# Shaping a minibinder against a DUF4304 protein

The binder covered a mostly basic surface of its target, a DUF4304 domain-containing protein from Marinobacter. This surface took in the N-terminal tail, one face of the helix that follows, and neighbouring loops.

Target sequence: MAQHPARSAMEASLKAIVVPELRSRGFKGSYPHFRRIMENRIDLLTFQFYSAGGSFVVEIGNCGPEGTRFSGPNKAKVSEIGNRLRLGAERPGRDHWFEFGLPNYQPGNEVVHPKSHYDTISAEVANLIETQGEAFWSGAA

Starting binder: SEEERLRRFYELRDDLNERLFDKMEDGFPDADEAEVDKFADRGERRVRQLFEEKGPDVTPEEIDRIFEEVYREFEEHERRKRRRQ

Structure prediction before any mutation:
Amino acid sequence: MAQHPARSAMEASLKAIVVPELRSRGFKGSYPHFRRIMENRIDLLTFQFYSAGGSFVVEIGNCGPEGTRFSGPNKAKVSEIGNRLRLGAERPGRDHWFEFGLPNYQPGNEVVHPKSHYDTISAEVANLIETQGEAFWSGAA
Amino acid sequence: SEEERLRRFYELRDDLNERLFDKMEDGFPDADEAEVDKFADRGERRVRQLFEEKGPDVTPEEIDRIFEEVYREFEEHERRKRRRQ
């Protein structure tokens, strides 16, 4: 009931591979919301899972050093800003989902793949943080 | 519905994580981030178990109790580690 085994496996992989990468880049915060306070901006990243299961997005954005209209710098969240990028999307405003399984309304949604399946997706996310993410946060994209 | 119950579980898990990280960082800002994450994961496991047992009957007070227990365990862990130094 309060369990989604494939989501748990995917989250465990993200926490093992992507979160340490974020922390090495100076991000702080609690899964699934991360912030990196820079001199003139705050960089934001959030993992968002589809409620029916099987997929997630990684949304990124930034705001000024004071935070958002709703939250100060230590509590700013991607959901509070309008200009957002989904990692893997061609540009802001375009959709991209990382698919790791099937939603709960399809047969086979209970299948849990080997760890390497989830780690491959996490490695892709980490690579996109390094390339697309850093470019977006810095304004070079 | 099952989807609504899962959504509530993850919302409460995310809120607990945020509260725990805030408290741990405030109390022990030099703590090892990997250990902070371990204690947050401990909290998540306890919330998951509680939801498996009680489903919709889980109360905010029970979540608060898990928060207090996990933070106390983290605090004791940090104080014991520092005494050995």

The 85-residue minibinder used two helices. Helix 1 ran from the target's tail to its Ser30–Pro32 loop, while helix 2 presented acidic side chains to target Lys15 and Arg23. All structures and shifts in binding were computed, not measured. Each design was compared with its parent, the best design up to that point.

## 1. Tyrosine in place of Phe21

Once tyrosine replaced Phe21 in binder helix 1, the predicted interaction weakened. Phenylalanine had rested against target Ser30. Tyrosine kept that contact, reached Gly29 and hydrogen-bonded to Arg23, so the contacts alone did not explain the loss. The parent was kept.

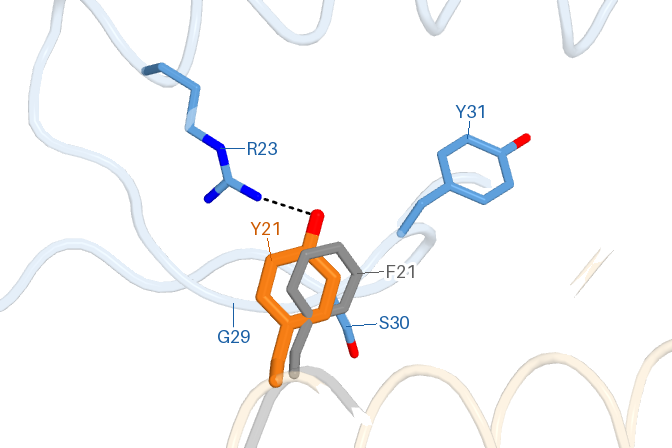
Tyrosine (orange) in place of binder Phe21 (gray), with target Arg23, Gly29, Ser30 and Tyr31 in blue. Each close-up shows one of several predicted models, with close polar atoms joined by dashes; only those that persist from model to model count as bonds in the text.

## 2. Serine in place of Leu6, leucine in place of Asn17

In this helix 1 double mutant, predicted binding was greatly diminished. Leu6 had lain against target Ala2 and Gln3, and Asn17 had hydrogen-bonded to the backbone of target Tyr31. The variant could not be placed reliably, and neither change could be blamed alone.

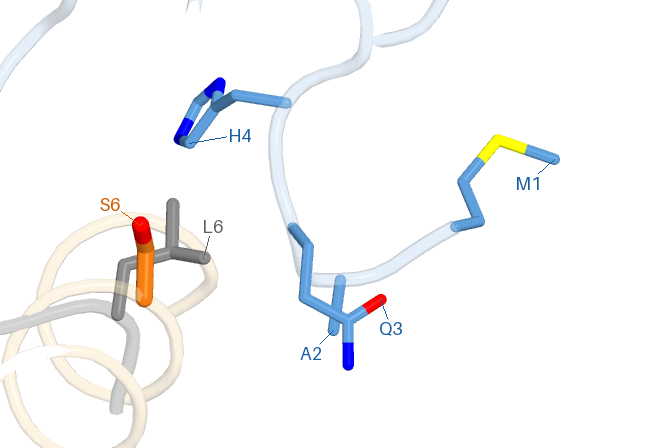
Serine in place of binder Leu6, with target Met1 through His4.

## 3. Proline in place of Glu25

Relative to the parent, proline at this helix 1 position lowered the predicted affinity. Glu25 had only grazed target Lys28, and proline made no lasting contact. Elsewhere, new contacts formed with target Gln3 and Arg23, but binder Glu3 lost its hydrogen bond to target Ser51. Proline, which lacks a backbone NH, may have disturbed the helix.

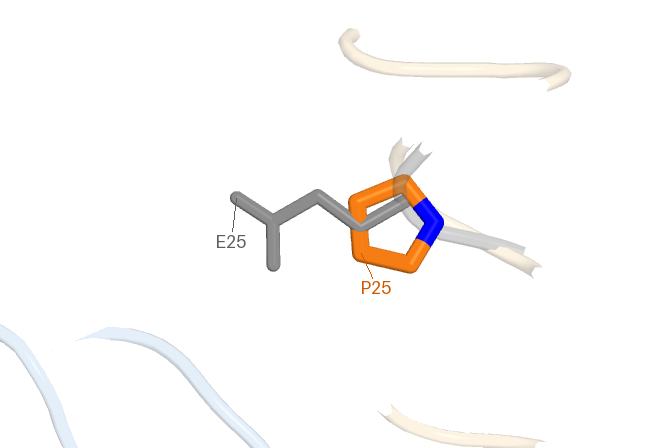
Proline in place of binder Glu25, with the parent laid onto the new pose.

## 4. Methionine in place of Arg13

This helix 1 change was predicted to be strongly affinity-reducing. Arg13 had formed a salt bridge with target Glu11 and leaned on Tyr31, despite the nearby positive charges of Arg7 and Lys15. Methionine left no dependable pose, suggesting that the bridge outweighed the repulsion.

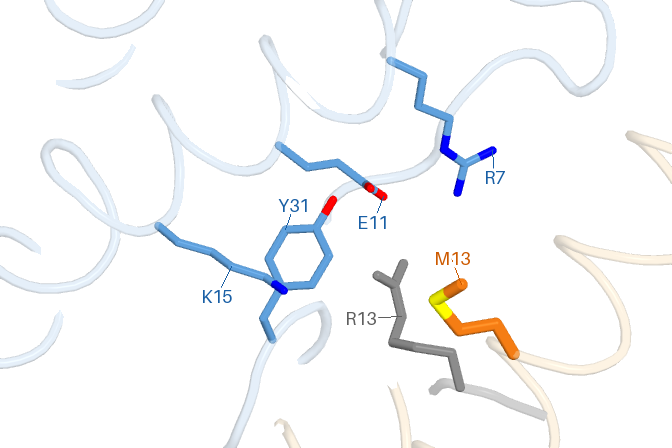
Methionine in place of binder Arg13, with target Arg7, Glu11, Lys15 and Tyr31.

## 5. Methionine in place of Asp14, serine in place of Glu52

Once both changes were introduced, the modelled interaction weakened sharply. Asp14, in helix 1, had sat against target Pro32, while Glu52, in helix 2, had brushed target Ala2 and Gln3. The variant's placement was too uncertain to show which loss mattered.

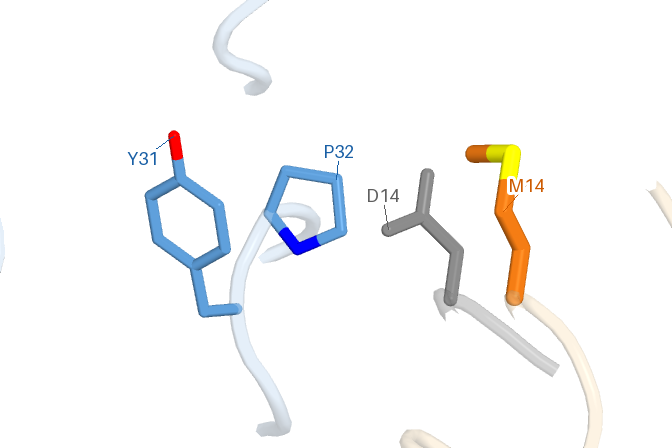
Methionine in place of binder Asp14, laid onto the parent's pose, with target Tyr31 and Pro32.

## 6. Alanine in place of Glu3, tyrosine in place of Phe21

This helix 1 mutant had much diminished predicted binding. Glu3 had hydrogen-bonded to target Ser51 and touched Ala52, and Phe21 had met target Ser30. No trustworthy pose emerged. Tyrosine alone had cost less, so removing the glutamate probably added to the damage.

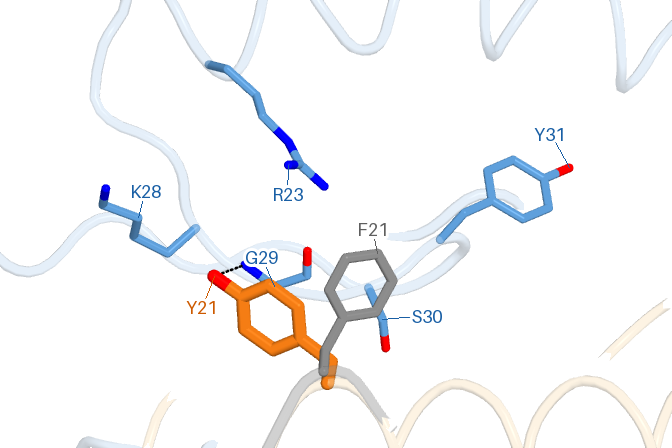
Tyrosine in place of binder Phe21, with target Arg23 and Lys28 through Tyr31.

## 7. Histidine in place of Phe21

Compared with the parent, histidine at this helix 1 site raised the predicted affinity, and the design became the new parent. Both rings lay against target Ser30, leaving the gain unexplained by contacts. A smaller, polar ring may have suited this loop better than phenylalanine or the bulkier tyrosine.

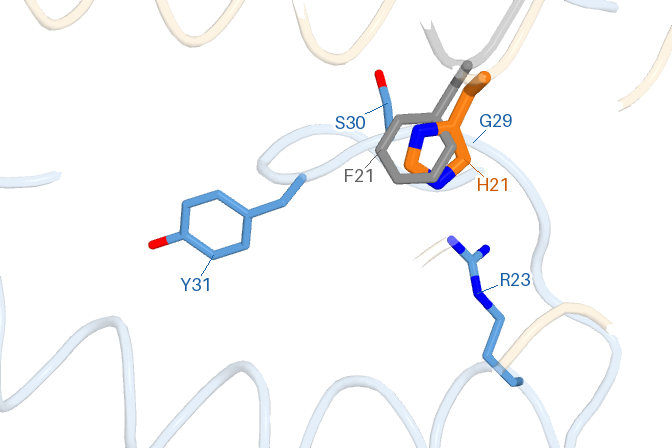
Histidine in place of binder Phe21, with target Arg23, Gly29, Ser30 and Tyr31.

## 8. Lysine in place of Glu33, threonine in place of Asp41

This helix 2 pair was computed to reduce affinity greatly. Glu33 had touched target Arg23 and formed a salt bridge with Lys28, while Asp41 had paired with target Lys15. The variant had no reliable pose, plausibly because it removed acids and added positive charge opposite a basic surface.

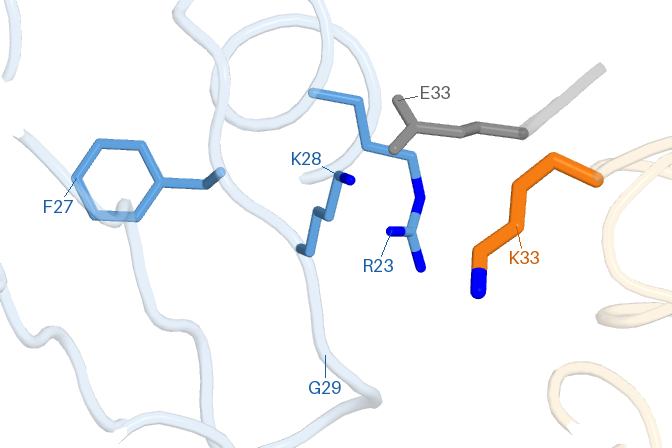
Lysine in place of binder Glu33, with target Arg23, Phe27, Lys28 and Gly29.

## 9. Arginine in place of Asp14, valine in place of Glu52

With these changes, one in each helix, the predicted interaction became far weaker. The parent's contact with target Pro32 and light touch on Ala2 and Gln3 gave way to an uncertain pose. As in design 5, the acids were replaced together, so their roles could not be separated.

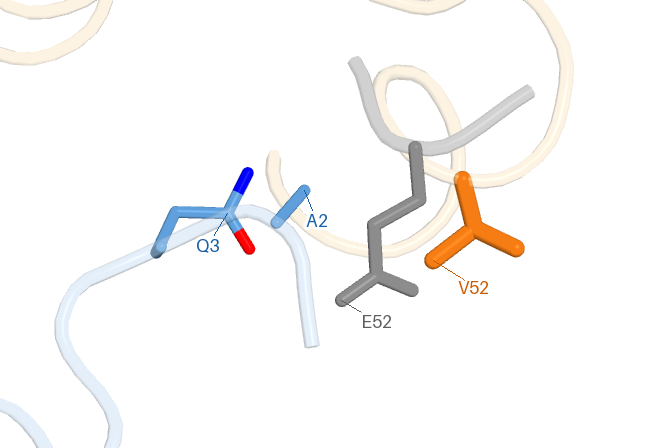
Valine in place of binder Glu52, laid onto the parent's pose, with target Ala2 and Gln3.

## 10. Leucine in place of Arg5, glycine in place of Asn17

In this helix 1 mutant, predicted binding was enhanced, and both changes were carried forward. Leu5 settled against target Met1, where the parent's Arg5 had made no stable contact. Gly17 exchanged asparagine's hydrogen bond to the target Tyr31 backbone for one from its own backbone to Ser30. Having no side chain, glycine may have let the loop approach more closely.

Elsewhere, binder Arg13 left target Tyr31 and the like charge of Lys15, and binder Glu44 no longer crowded target Glu11. Binder Glu33 gained a salt bridge to target Arg23.

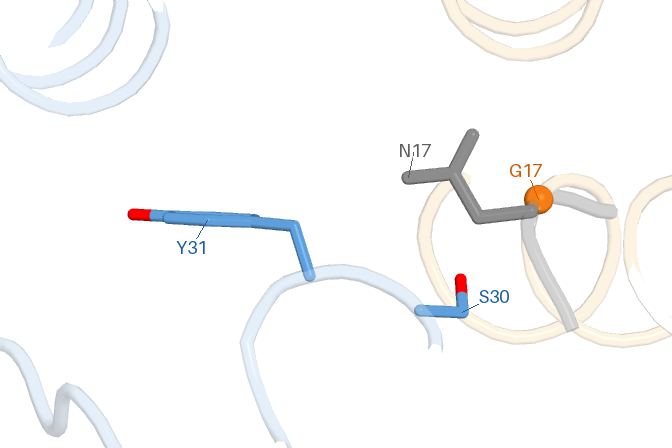
Glycine in place of binder Asn17, with target Ser30 and Tyr31.

## 11. Alanine in place of Glu33, arginine in place of Glu44

Relative to the new parent, these helix 2 changes lowered the expected affinity steeply. Alanine gave up salt bridges to target Arg23 and Lys28. Arg44 hydrogen-bonded to target Ser30 and the Tyr31 backbone, but set a positive charge beside Lys15, formerly the glutamate's partner. Binder Gly17 and Glu18 also lost their backbone bonds to Ser30. The new contacts apparently could not compensate.

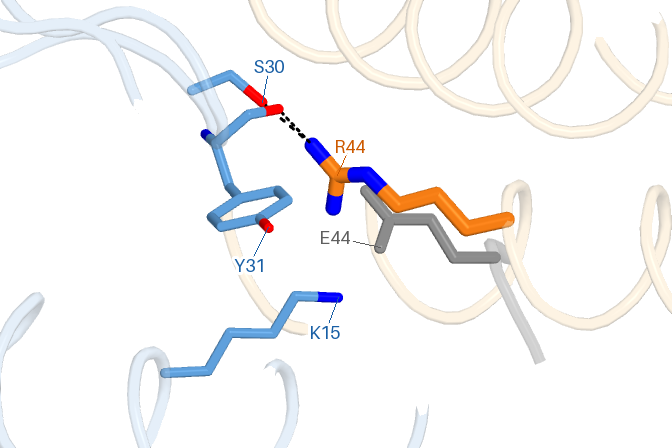
Arginine in place of binder Glu44, with target Lys15, Ser30 and Tyr31.

## 12. Glutamine in place of Leu5, leucine in place of Phe51

This pair was predicted to be affinity-reducing. In helix 1, glutamine only skimmed target Met1, against which Leu5 had nestled. In helix 2, position 51 scarcely reached Met1 before or after. Neither change could be singled out as the cause.

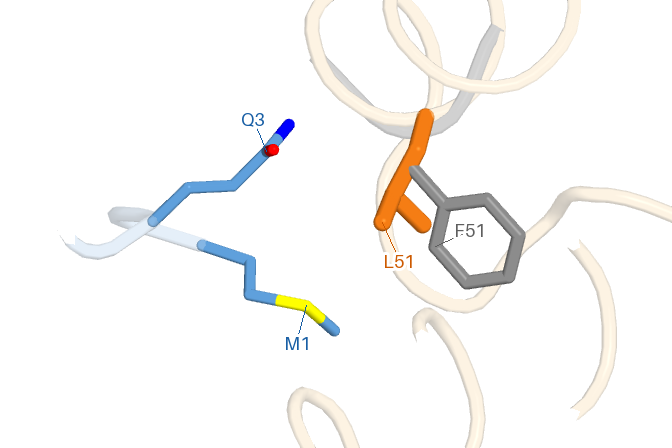
Leucine in place of binder Phe51, with target Met1 and Gln3.

## 13. Tyrosine in place of Leu6

Once tyrosine occupied this helix 1 position, the computed interaction weakened. It kept leucine's contacts with target Met1 and His4 and added a hydrogen bond to the Ala2 backbone. The contacts offered no reason for the loss, and an extra hydrogen bond was again no guarantee of improvement.

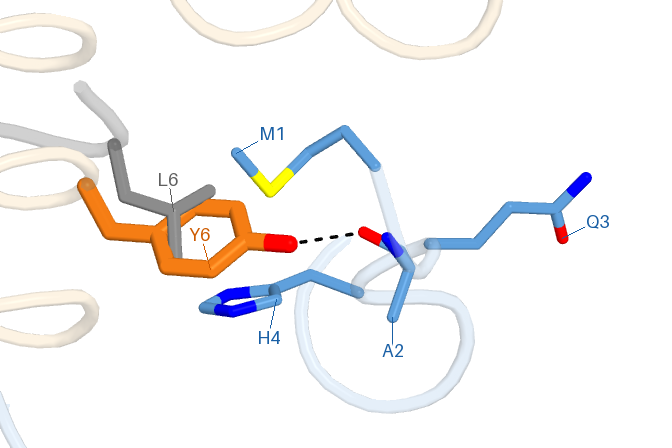
Tyrosine in place of binder Leu6, with target Met1 through His4.

## 14. Leucine in place of Glu33

This helix 2 mutant showed enhanced predicted binding and became the parent. Leucine surrendered the salt bridges to target Arg23 and Lys28 but still lay against Arg23. Exposed salt bridges often barely repay the cost of displacing water, so nonpolar contact with the arginine's hydrocarbon stem may have been worth more.

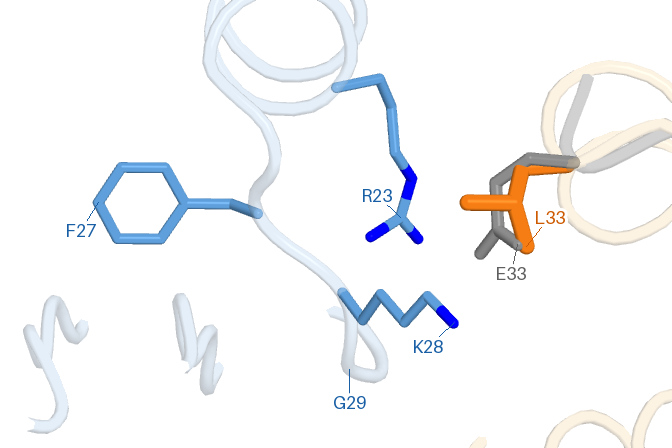
Leucine in place of binder Glu33, with target Arg23, Phe27, Lys28 and Gly29.

## 15. Lysine in place of Leu33

Against that parent, lysine at the same position greatly lowered the predicted affinity. Its contact with target Arg23 disappeared, as did the backbone bonds from binder Gly17 and Glu18 to target Ser30. Repulsion from Arg23 and Lys28 probably shifted the binder, consistent with design 8.

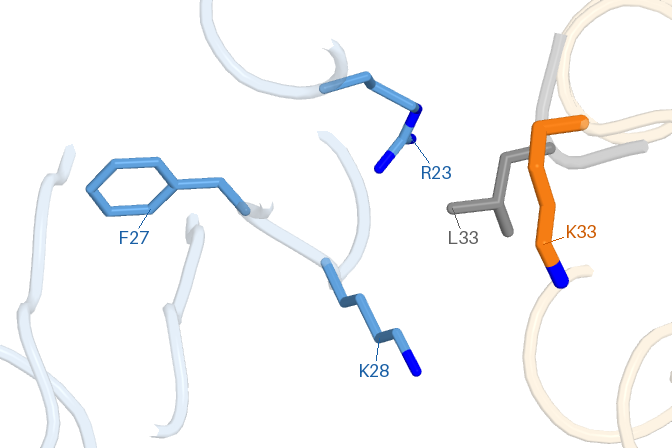
Lysine in place of binder Leu33, with target Arg23, Phe27 and Lys28.

## 16. Arginine in place of Leu5

Restoring this helix 1 arginine was roughly neutral for predicted affinity, and the parent kept leucine. Arginine only brushed target Met1, so leucine's closer contact seemed dispensable. By inference, Gly17 probably mattered more in design 10, and losing Phe51 may have contributed in design 12.

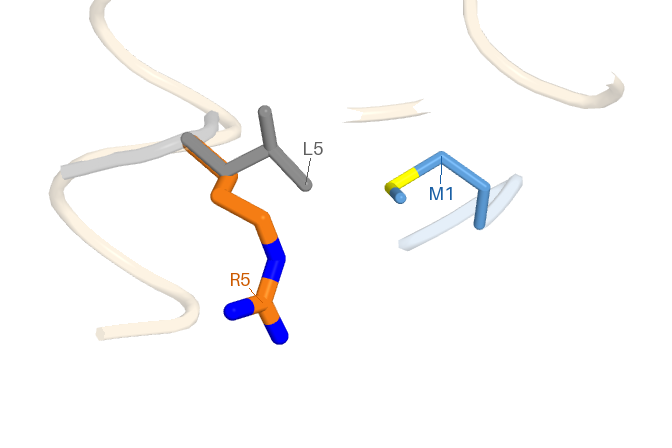
Arginine in place of binder Leu5, with target Met1.

## What this target wanted

Design 14 was the best overall, with far better predicted binding than the start. It carried Leu5, Gly17, His21 and Leu33.

Final binder: SEEELLRRFYELRDDLGERLHDKMEDGFPDADLAEVDKFADRGERRVRQLFEEKGPDVTPEEIDRIFEEVYREFEEHERRKRRRQ

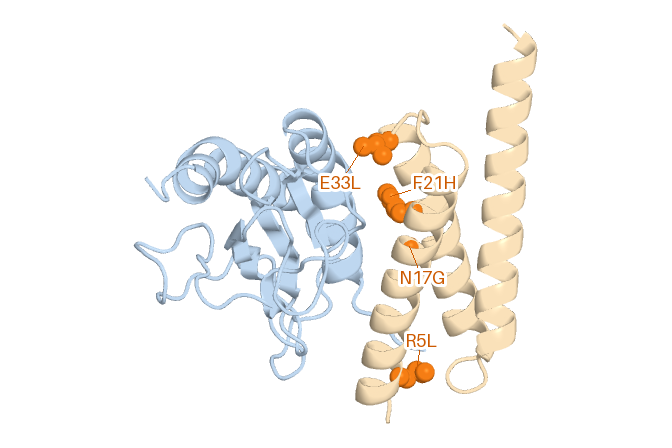
The final complex, with the target pale blue, the binder pale orange and side chains that differ from the start as orange spheres.

At target Ser30, the predictions favored a compact, polar histidine at binder position 21 and probably glycine at 17, with the backbones of residues 17 and 18 supplying hydrogen bonds. Against target Arg23, they favored nonpolar leucine at 33. At the target's tail, leucine was preferred to tyrosine at 6, while position 5 accepted leucine or arginine.

The predictions also favored keeping binder Arg13 opposite target Glu11. Acids met the basic surface: binder Glu18 and Asp22 paired with target Lys75, Asp37 with Arg23, and Asp41 and Glu44 with Lys15, although none was tested alone.

They disfavored positive charge at binder position 33 and probably 44, tyrosine at 6 or 21, proline at 25, and replacing Asp14 and Glu52 together.